Designing a minibinder against a cyanobacterial antitoxin protein

The target is the antitoxin Xre/MbcA/ParS-like toxin-binding domain-containing protein from Cyanophyceae, possibly just one domain of it.

Target sequence: MAIVLDPHTAQHLETFQTLTPIEQSIVTQALQQITSTTAVDPTADALAESIAGRTFTRQERIQLEMDTLARHFQHRRQLLDRSLSASQVAQLLGTSRQTPHDRVSGQTLLAIKDNGKLCFPAWQFDPAGSDGVIDGLPAVLKALAISDYGKLNWLTRANPYLEDTTPIQALKAGQKERVLNTAAAVCQQAALDNHLDFLPT

Starting binder: MSEKKKEELEKLINGLKYIIMVVMNFDLSPKEKKKIAKILRKMHKRVKAMMKSVGKDKEKAELLADLFEDQIDIIIYS

The two are predicted to dock like this:
Amino acid sequence: MAIVLDPHTAQHLETFQTLTPIEQSIVTQALQQITSTTAVDPTADALAESIAGRTFTRQERIQLEMDTLARHFQHRRQLLDRSLSASQVAQLLGTSRQTPHDRVSGQTLLAIKDNGKLCFPAWQFDPAGSDGVIDGLPAVLKALAISDYGKLNWLTRANPYLEDTTPIQALKAGQKERVLNTAAAVCQQAALDNHLDFLPT
Amino acid sequence: MSEKKKEELEKLINGLKYIIMVVMNFDLSPKEKKKIAKILRKMHKRVKAMMKSVGKDKEKAELLADLFEDQIDIIIYS
């Protein structure tokens, strides 16, 4: 008789096995923190429970954290599917090995550090583009004043202001100014939130 | 570093994680997201500041802070 894991535990084990060592370390650290800490932030707990409309036991919070991390890292794997290394990008663009790093710093290429290496999503490259990338992409990258992972997520998700197309699809369709205006609205909102986020101590 | 400051940091991290995982599992209106975004930004900024003062396990602290930033950006700008 084989030992049958409950479906929830089996799902988490499968997801954990697909994670990079860095991601596994993050999951392990998060779980240890939940299980080992006695410290409680009553204000944060009350807010979280108000959003959910109920309270959660410690075991339920562990399950919820595992589900959240599993979805986050599965989504990350999907977004980084078919990524190129820096050396592959240099070869693709016909440049020196340093050029891809410089372009990331200059916000003319998008890369995500994954397991210690820069990963360049392949969808950004376009031989017909003036810079070897989709026309308009550098301007959008500079307009998005958020993390590189935030940019990756925003560029690849359907956007209601773009008739439910992704910003990448809209750029490829020649809608550069619409995408840029939409990205600028994200930047304007982020600036307002940071300006109003005042904590005197 | 005092044990009191370490306990305060753990408490703040635990609270931030709890809010993030609840928000990521429940549908919020754009108005509700905006409200929560302010709170998440404040808590994350404070976590980062307190992690710098701890000075221990810098690599692990940076990984955790980066995870929170990515999750918050997904919540706010997706």
């Amino acid at each position: 008789m084989a030992i049958v894991l409950d479906p929830h535990t089996a799902q988490h084990l499968e997801t954990f096995q697909t994670l990079t060592p860095i991601e596994q370390s993050i999951v392990t650290q998060a779980l240890q923190q939940i299980t080992s800490t006695t410290a409680v932030d009553p204000t944060a707990d009350a807010l979280a429970e108000s959003i959910a409309g109920r309270t959660f036991t410690r075991q339920e919070r562990i399950q919820l954290e595992m589900d959240t991390l599993a979805r986050h890292f599965q989504h990350r794997r999907q977004l980084l599917d078919r990524s190129l290394s820096a050396s592959q990008v240099a070869q693709l663009l016909g440049t020196s090995r340093q050029t891809p790093h410089d372009r990331v710093s200059g916000q003319t290429l998008l890369a995500i550090k994954d397991n210690g290496k820069l990963c360049f999503p392949a969808w950004q490259f376009d031989p017909a583009g003036s810079d070897g990338v989709i026309d308009g992409l550098p301007a959008v990258l500079k307009a998005l004043a958020i993390s590189d992972y935030g940019k990756l997520n925003w560029l690849t998700r359907a956007n209601p202001y773009l008739e439910d197309t992704t910003p990448i699809q809209a750029l490829k369709a020649g809608q550069k100014e619409r995408v840029l205006n939409t990205a600028a609205a994200v930047c304007q909102q982020a600036a307002l939130d940071n300006h109003l986020d005042f904590l005197p101590t | 570093m005092s044990e009191k400051k370490k306990e305060e940091l753990e408490k703040l991290i635990n609270g931030l994680k709890y809010i993030i995982m609840v928000v990521m599992n429940f549908d919020l209106s754009p108005k509700e997201k905006k409200k929560i975004a302010k709170i998440l930004r404040k808590m994350h900024k404070r976590v980062k500041a307190m992690m710098k003062s701890v000075g221990k396990d810098k690599e692990k602290a940076e990984l955790l802070a980066d995870l929170f930033e990515d999750q918050i950006d997904i919540i706010i700008y997706s």

Every structure and outcome here is a computer prediction, with nothing measured in a lab.

1. Problem: What happens when the binder changes Y to F at position 18 (helix 1) and K to L at position 60 (helix 3)? Solution: Predicted affinity is higher, and this becomes the parent sequence. F18 keeps the tyrosine's contacts with target D45, A48, F56 and R61 and adds E49. L60 rests against target Q29, which the lysine only grazed. Both substitutions remove a polar group and may improve packing, but their contributions cannot be separated.

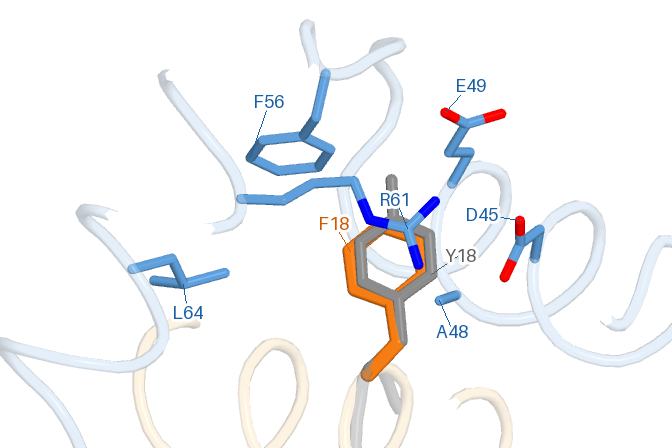
Y to F at position 18 beside target D45, A48, E49, F56 and R61, with the old side chain gray, the new one orange and target residues blue. Each close-up shows one of several predicted models, with close polar atoms joined by dashes; the discussion ignores those that don't recur across predictions.

2. Problem: How does the binder fare with K to V at position 17 (helix 1) and I to F at position 39 (helix 2)? Solution: Predicted affinity is much lower, so the parent stays. V17 touches target E65 and L69 but cannot make the lysine's salt bridge to E65. F39 extends beyond target L47 to T43 and A44. The lost charge pair or the bulky ring could be responsible.

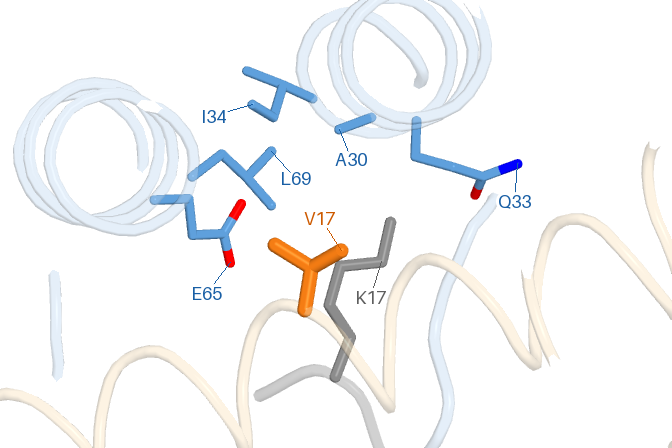
K to V at position 17, near target E65 and L69.

3. Problem: What about Q to L at position 71 and Y to W at position 77, both in helix 3? Solution: Predicted affinity is about the same, and neither is kept. L71 lies against target H72, as the glutamine did. W77 keeps target I146, V186 and A190 and adds Q189, so this patch appears to accept either aromatic ring.

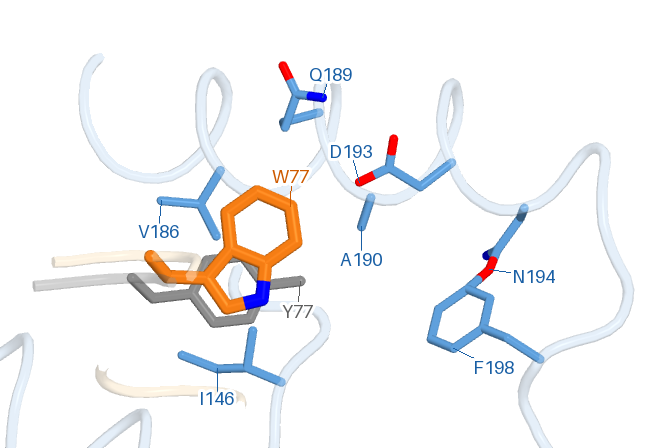
Y to W at position 77, with target I146, V186, Q189 and A190.

4. Problem: What follows from N to L at position 14 (helix 1) and K to S at position 34 (helix 2)? Solution: The parent stands, with predicted affinity essentially unchanged. L14 trades a hydrogen bond to the target's A39 backbone for packing against Q33 and A39, perhaps an even exchange. Binder position 34 only skims target Q189 before and after.

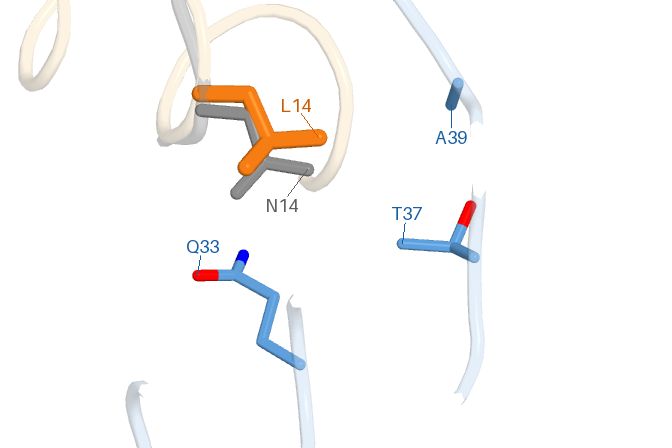
N to L at position 14, beside target Q33 and A39.

5. Problem: Do E to Q at position 7 and E to S at position 10, early in helix 1, matter? Solution: Predicted affinity hardly moves, and both are set aside. Q7 gains hydrogen bonds to target T38, while S10 loses the glutamate's bond to target S36. Such bonds compete with water, which may limit their worth.

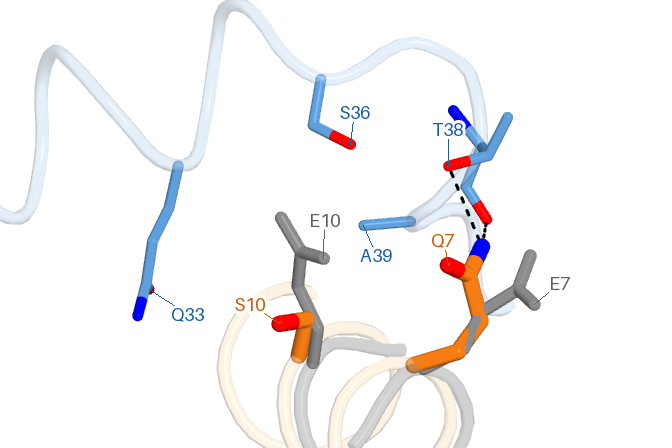
E to Q at position 7 and E to S at position 10, near target S36, T38 and A39.

6. Problem: What comes of V to R at position 23 (helix 1) and L to F at position 28, in the following loop? Solution: Predicted affinity is far lower, and the pair is dropped. V23 brushed target I51, whereas R23 finds no stable partner. F28 meets I51 as the leucine did. Elsewhere, binder K17, I19 and F26 lose contacts while others form, suggesting that added bulk or charge shifts the fit.

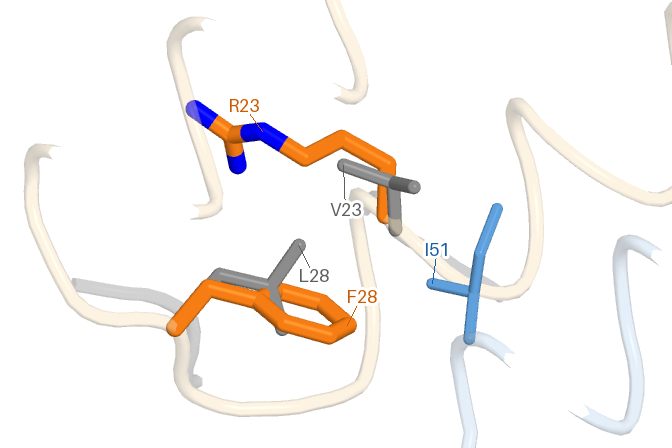
V to R at position 23 and L to F at position 28 near target I51, with the old binder overlaid on the new pose.

7. Problem: How do K to L at position 11 (helix 1) and L to N at position 63 (helix 3) play out? Solution: The parent is retained, as predicted affinity is much lower. L11 preserves the lysine's contacts with target A39 and V40. N63, however, loses the leucine's hold on target I22 and I26. A polar amide suits those oily side chains poorly, making it the likelier cause, though it is not tested alone.

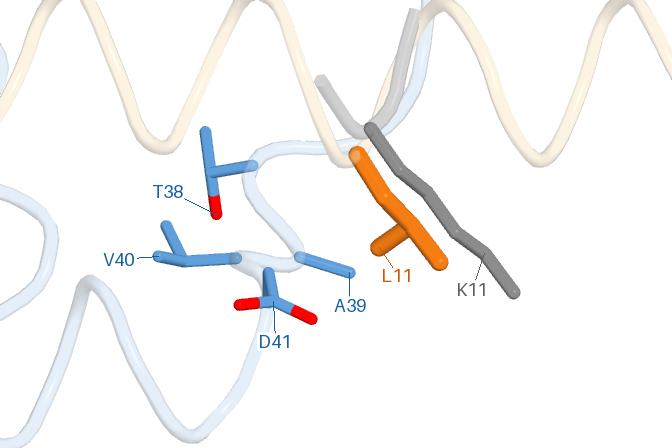
K to L at position 11, beside target A39 and V40.

8. Problem: What is the effect of K to R at position 17 and M to A at position 21, both in helix 1? Solution: This design has higher predicted affinity and becomes the parent sequence. R17 keeps the salt bridge to target E65, adds packing on A30 and hydrogen-bonds to Q33, despite the like charge of target R61 nearby. A21 still touches target L64, E65 and T68. Arginine's broad tip may link more partners, and alanine may let the helix settle closer, but neither is isolated.

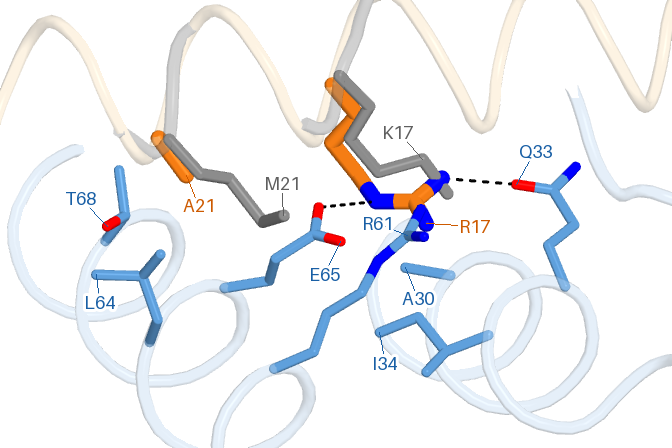
K to R at position 17 and M to A at position 21, with target A30, Q33, R61, L64, E65 and T68.

9. Problem: What do L to K at position 12 and N to S at position 25 do in helix 1? Solution: Predicted affinity holds level, so neither carries forward. K12 forms a salt bridge with target D41, which the leucine scarcely reached. S25 loses contact with target L64 but keeps the hydrogen bonds to T68 and R71, suggesting that either small polar residue serves.

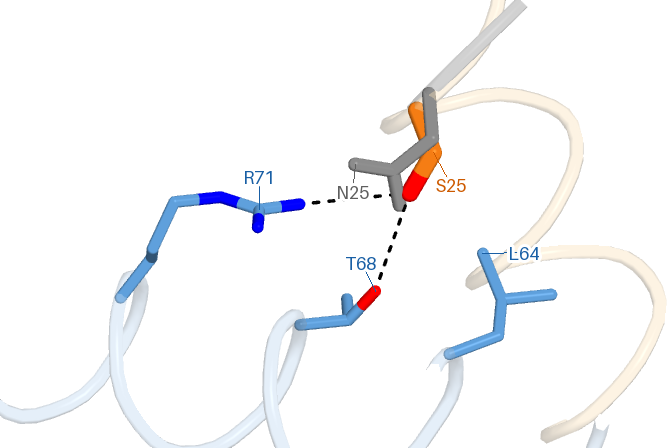
N to S at position 25, with target L64, T68 and R71.

10. Problem: How does helix 2 respond to I to M at position 36 and I to L at position 39? Solution: There is no real change in predicted affinity, and the parent stays. M36 maintains contact with target I51, while L39 loosens against target L47. Both remain flexible or branched hydrophobes, which probably suffices here.

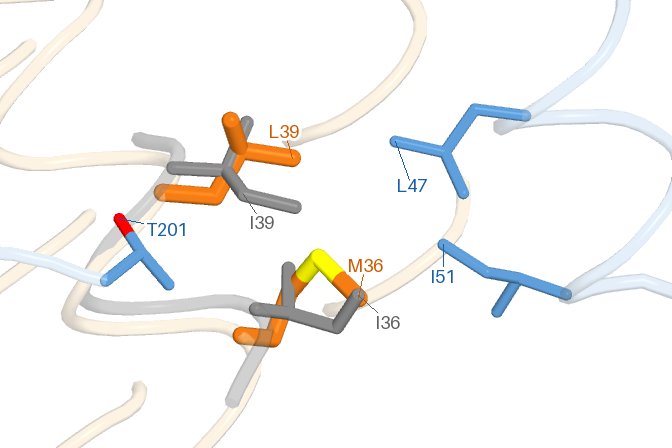
I to M at position 36 and I to L at position 39, near target L47 and I51.

11. Problem: What about I to L at position 19 (helix 1) and K to W at position 56 (a loop)? Solution: Predicted affinity is similar, and neither is adopted. L19 keeps target L47 and A48 but loses A44. W56, like the lysine, only grazes target Q29, so its large ring finds little to cover.

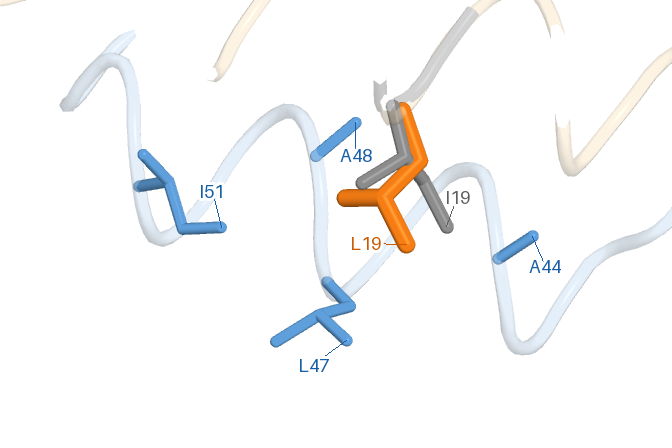
I to L at position 19, with target A44, L47 and A48.

12. Problem: And I to V at position 19, with K to Q at position 42 (helix 2)? Solution: The parent remains, with comparable predicted affinity. V19 holds target A44 and L47 but loses A48, and Q42 gives up a faint contact with target D197. Binder position 19 seems to accept several aliphatic shapes.

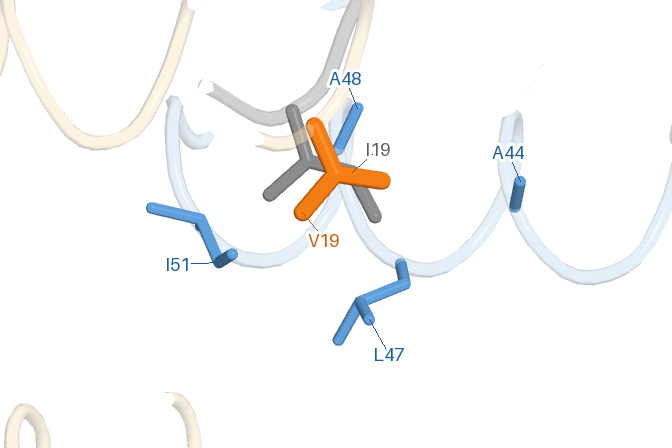
I to V at position 19, with target A44, L47 and A48.

13. Problem: What results from E to Q at position 7 with F to Y at loop position 26? Solution: Predicted affinity stays about level, and both are left behind. Y26 covers target A52 and F56 just as the phenylalanine did. Q7 has no lasting contact, so its bonds to target T38 in step 5 look unreliable.

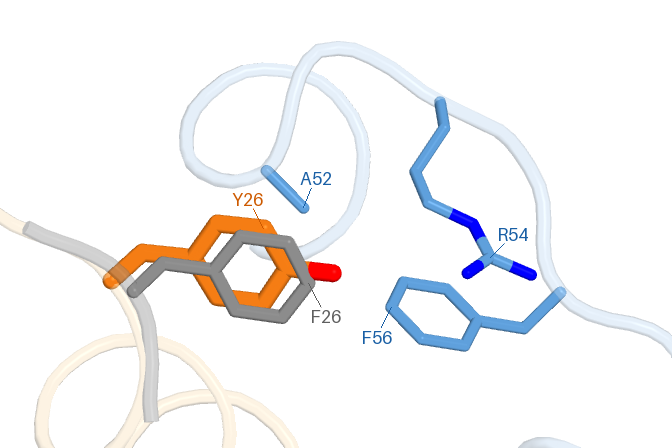
F to Y at position 26, beside target A52 and F56.

14. Problem: How does helix 1 take K to Y at position 11 and R to N at position 17? Solution: Predicted affinity is lower, so the parent is kept. Y11 retains target A39 and V40 and adds D41. The short, neutral N17 loses both the salt bridge to target E65 and the hydrogen bond to Q33. Together with step 2, this suggests a need for positive charge at 17, although Y11 could also contribute.

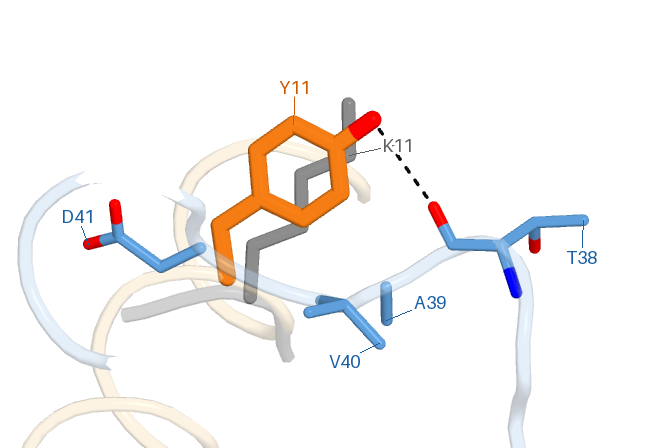
K to Y at position 11, with target A39, V40 and D41.

15. Problem: What happens with V to T at position 22 (helix 1) and F to S at loop position 26? Solution: Predicted affinity barely differs, and the parent stands. T22, shaped like valine, keeps target A48, I51, A52 and F56. S26 loses the ring's contacts with A52 and F56. The contacts do not explain why this costs so little.

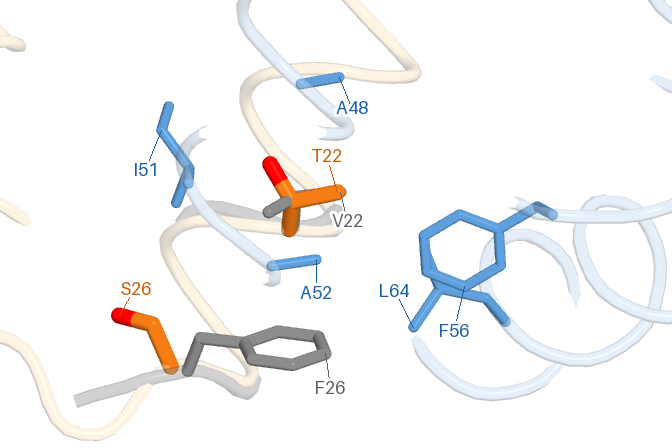
V to T at position 22 and F to S at position 26, near target A48, I51, A52 and F56.

16. Problem: What do I to L at position 13 (helix 1) and L to M at position 63 bring? Solution: Neither is kept, as predicted affinity is effectively unchanged. Binder position 13 remains at the fringe, near target Q33. M63 loses target E23 but, unlike the asparagine in step 7, holds I22 and I26, consistent with a hydrophobic requirement.

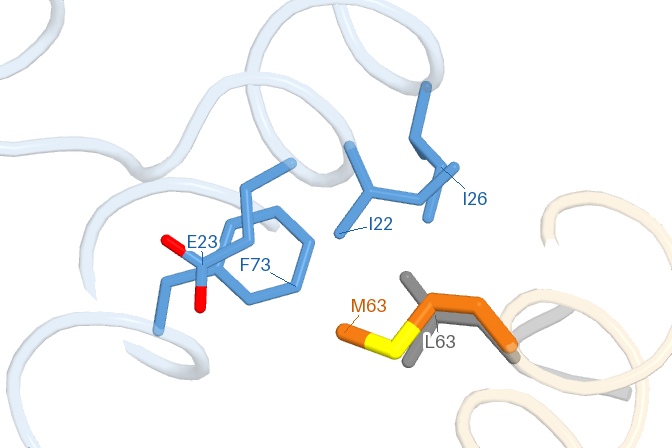
L to M at position 63, with target I22, E23 and I26.

17. Problem: What follows from L to Y at position 12 and F to Y at position 18, both in helix 1? Solution: Predicted affinity is much the same, leaving the parent in place. Y12 makes fuller contact with target D41. Y18 loses target D45 but keeps A48, F56, R61 and E65. Restoring the hydroxyl has no evident cost in this pairing, which cautions against crediting F18 alone for step 1.

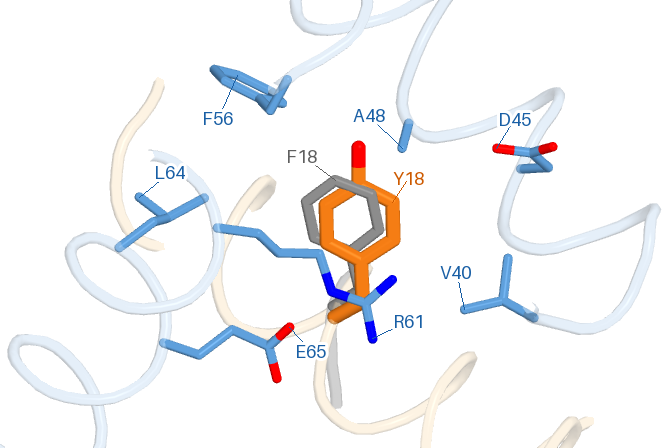
F to Y at position 18, with target D45, A48, F56, R61 and E65.

The best design combines steps 1 and 8: Y to F at position 18, K to L at position 60, K to R at position 17 and M to A at position 21. Its predicted affinity is far higher than the starting binder's, and its modelled interface is confident.

Final binder: MSEKKKEELEKLINGLRFIIAVVMNFDLSPKEKKKIAKILRKMHKRVKAMMKSVGKDKELAELLADLFEDQIDIIIYS

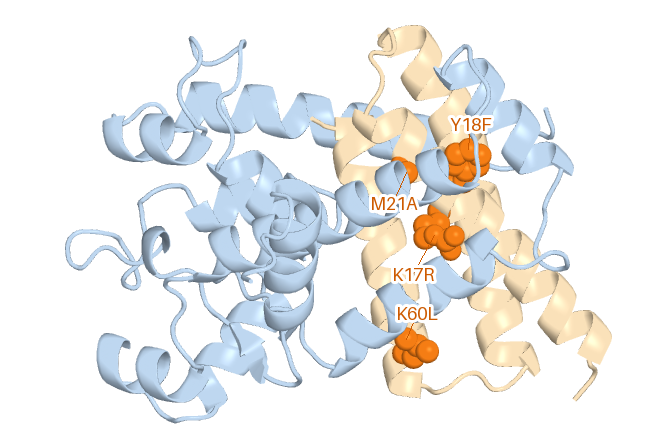
The final complex, with the target pale blue, the binder pale orange and side chains that differ from the start as orange spheres.

So what does this target want? On binder helix 1, the predictions favor a long, positive side chain at 17 facing target E65 and an aromatic ring at 18 against target F56 and R61. Alanine suffices at 21. Aliphatic residues at 19 and valine or threonine at 22 cover the target's A44 to A52 stretch, while a small polar residue at 25 bonds to target T68 and R71.

On binder helix 3, they favor hydrophobic residues at 60 and 63, which in the final model meet target I22 and I26, and an aromatic at 77 against target I146, V186 and A190. Binder L67 packs near target H72 and F73, and binder D70 and D73 bond to target S147, though these three are never varied.

The predictions argue against a short, neutral residue at binder position 17, a polar one at 63, and extra bulk at 23, 28 or 39 near target L47 and I51. Replacing binder K11 also coincides with lower predicted affinity both times. Each warning rests on paired substitutions, so the individual causes remain inferences.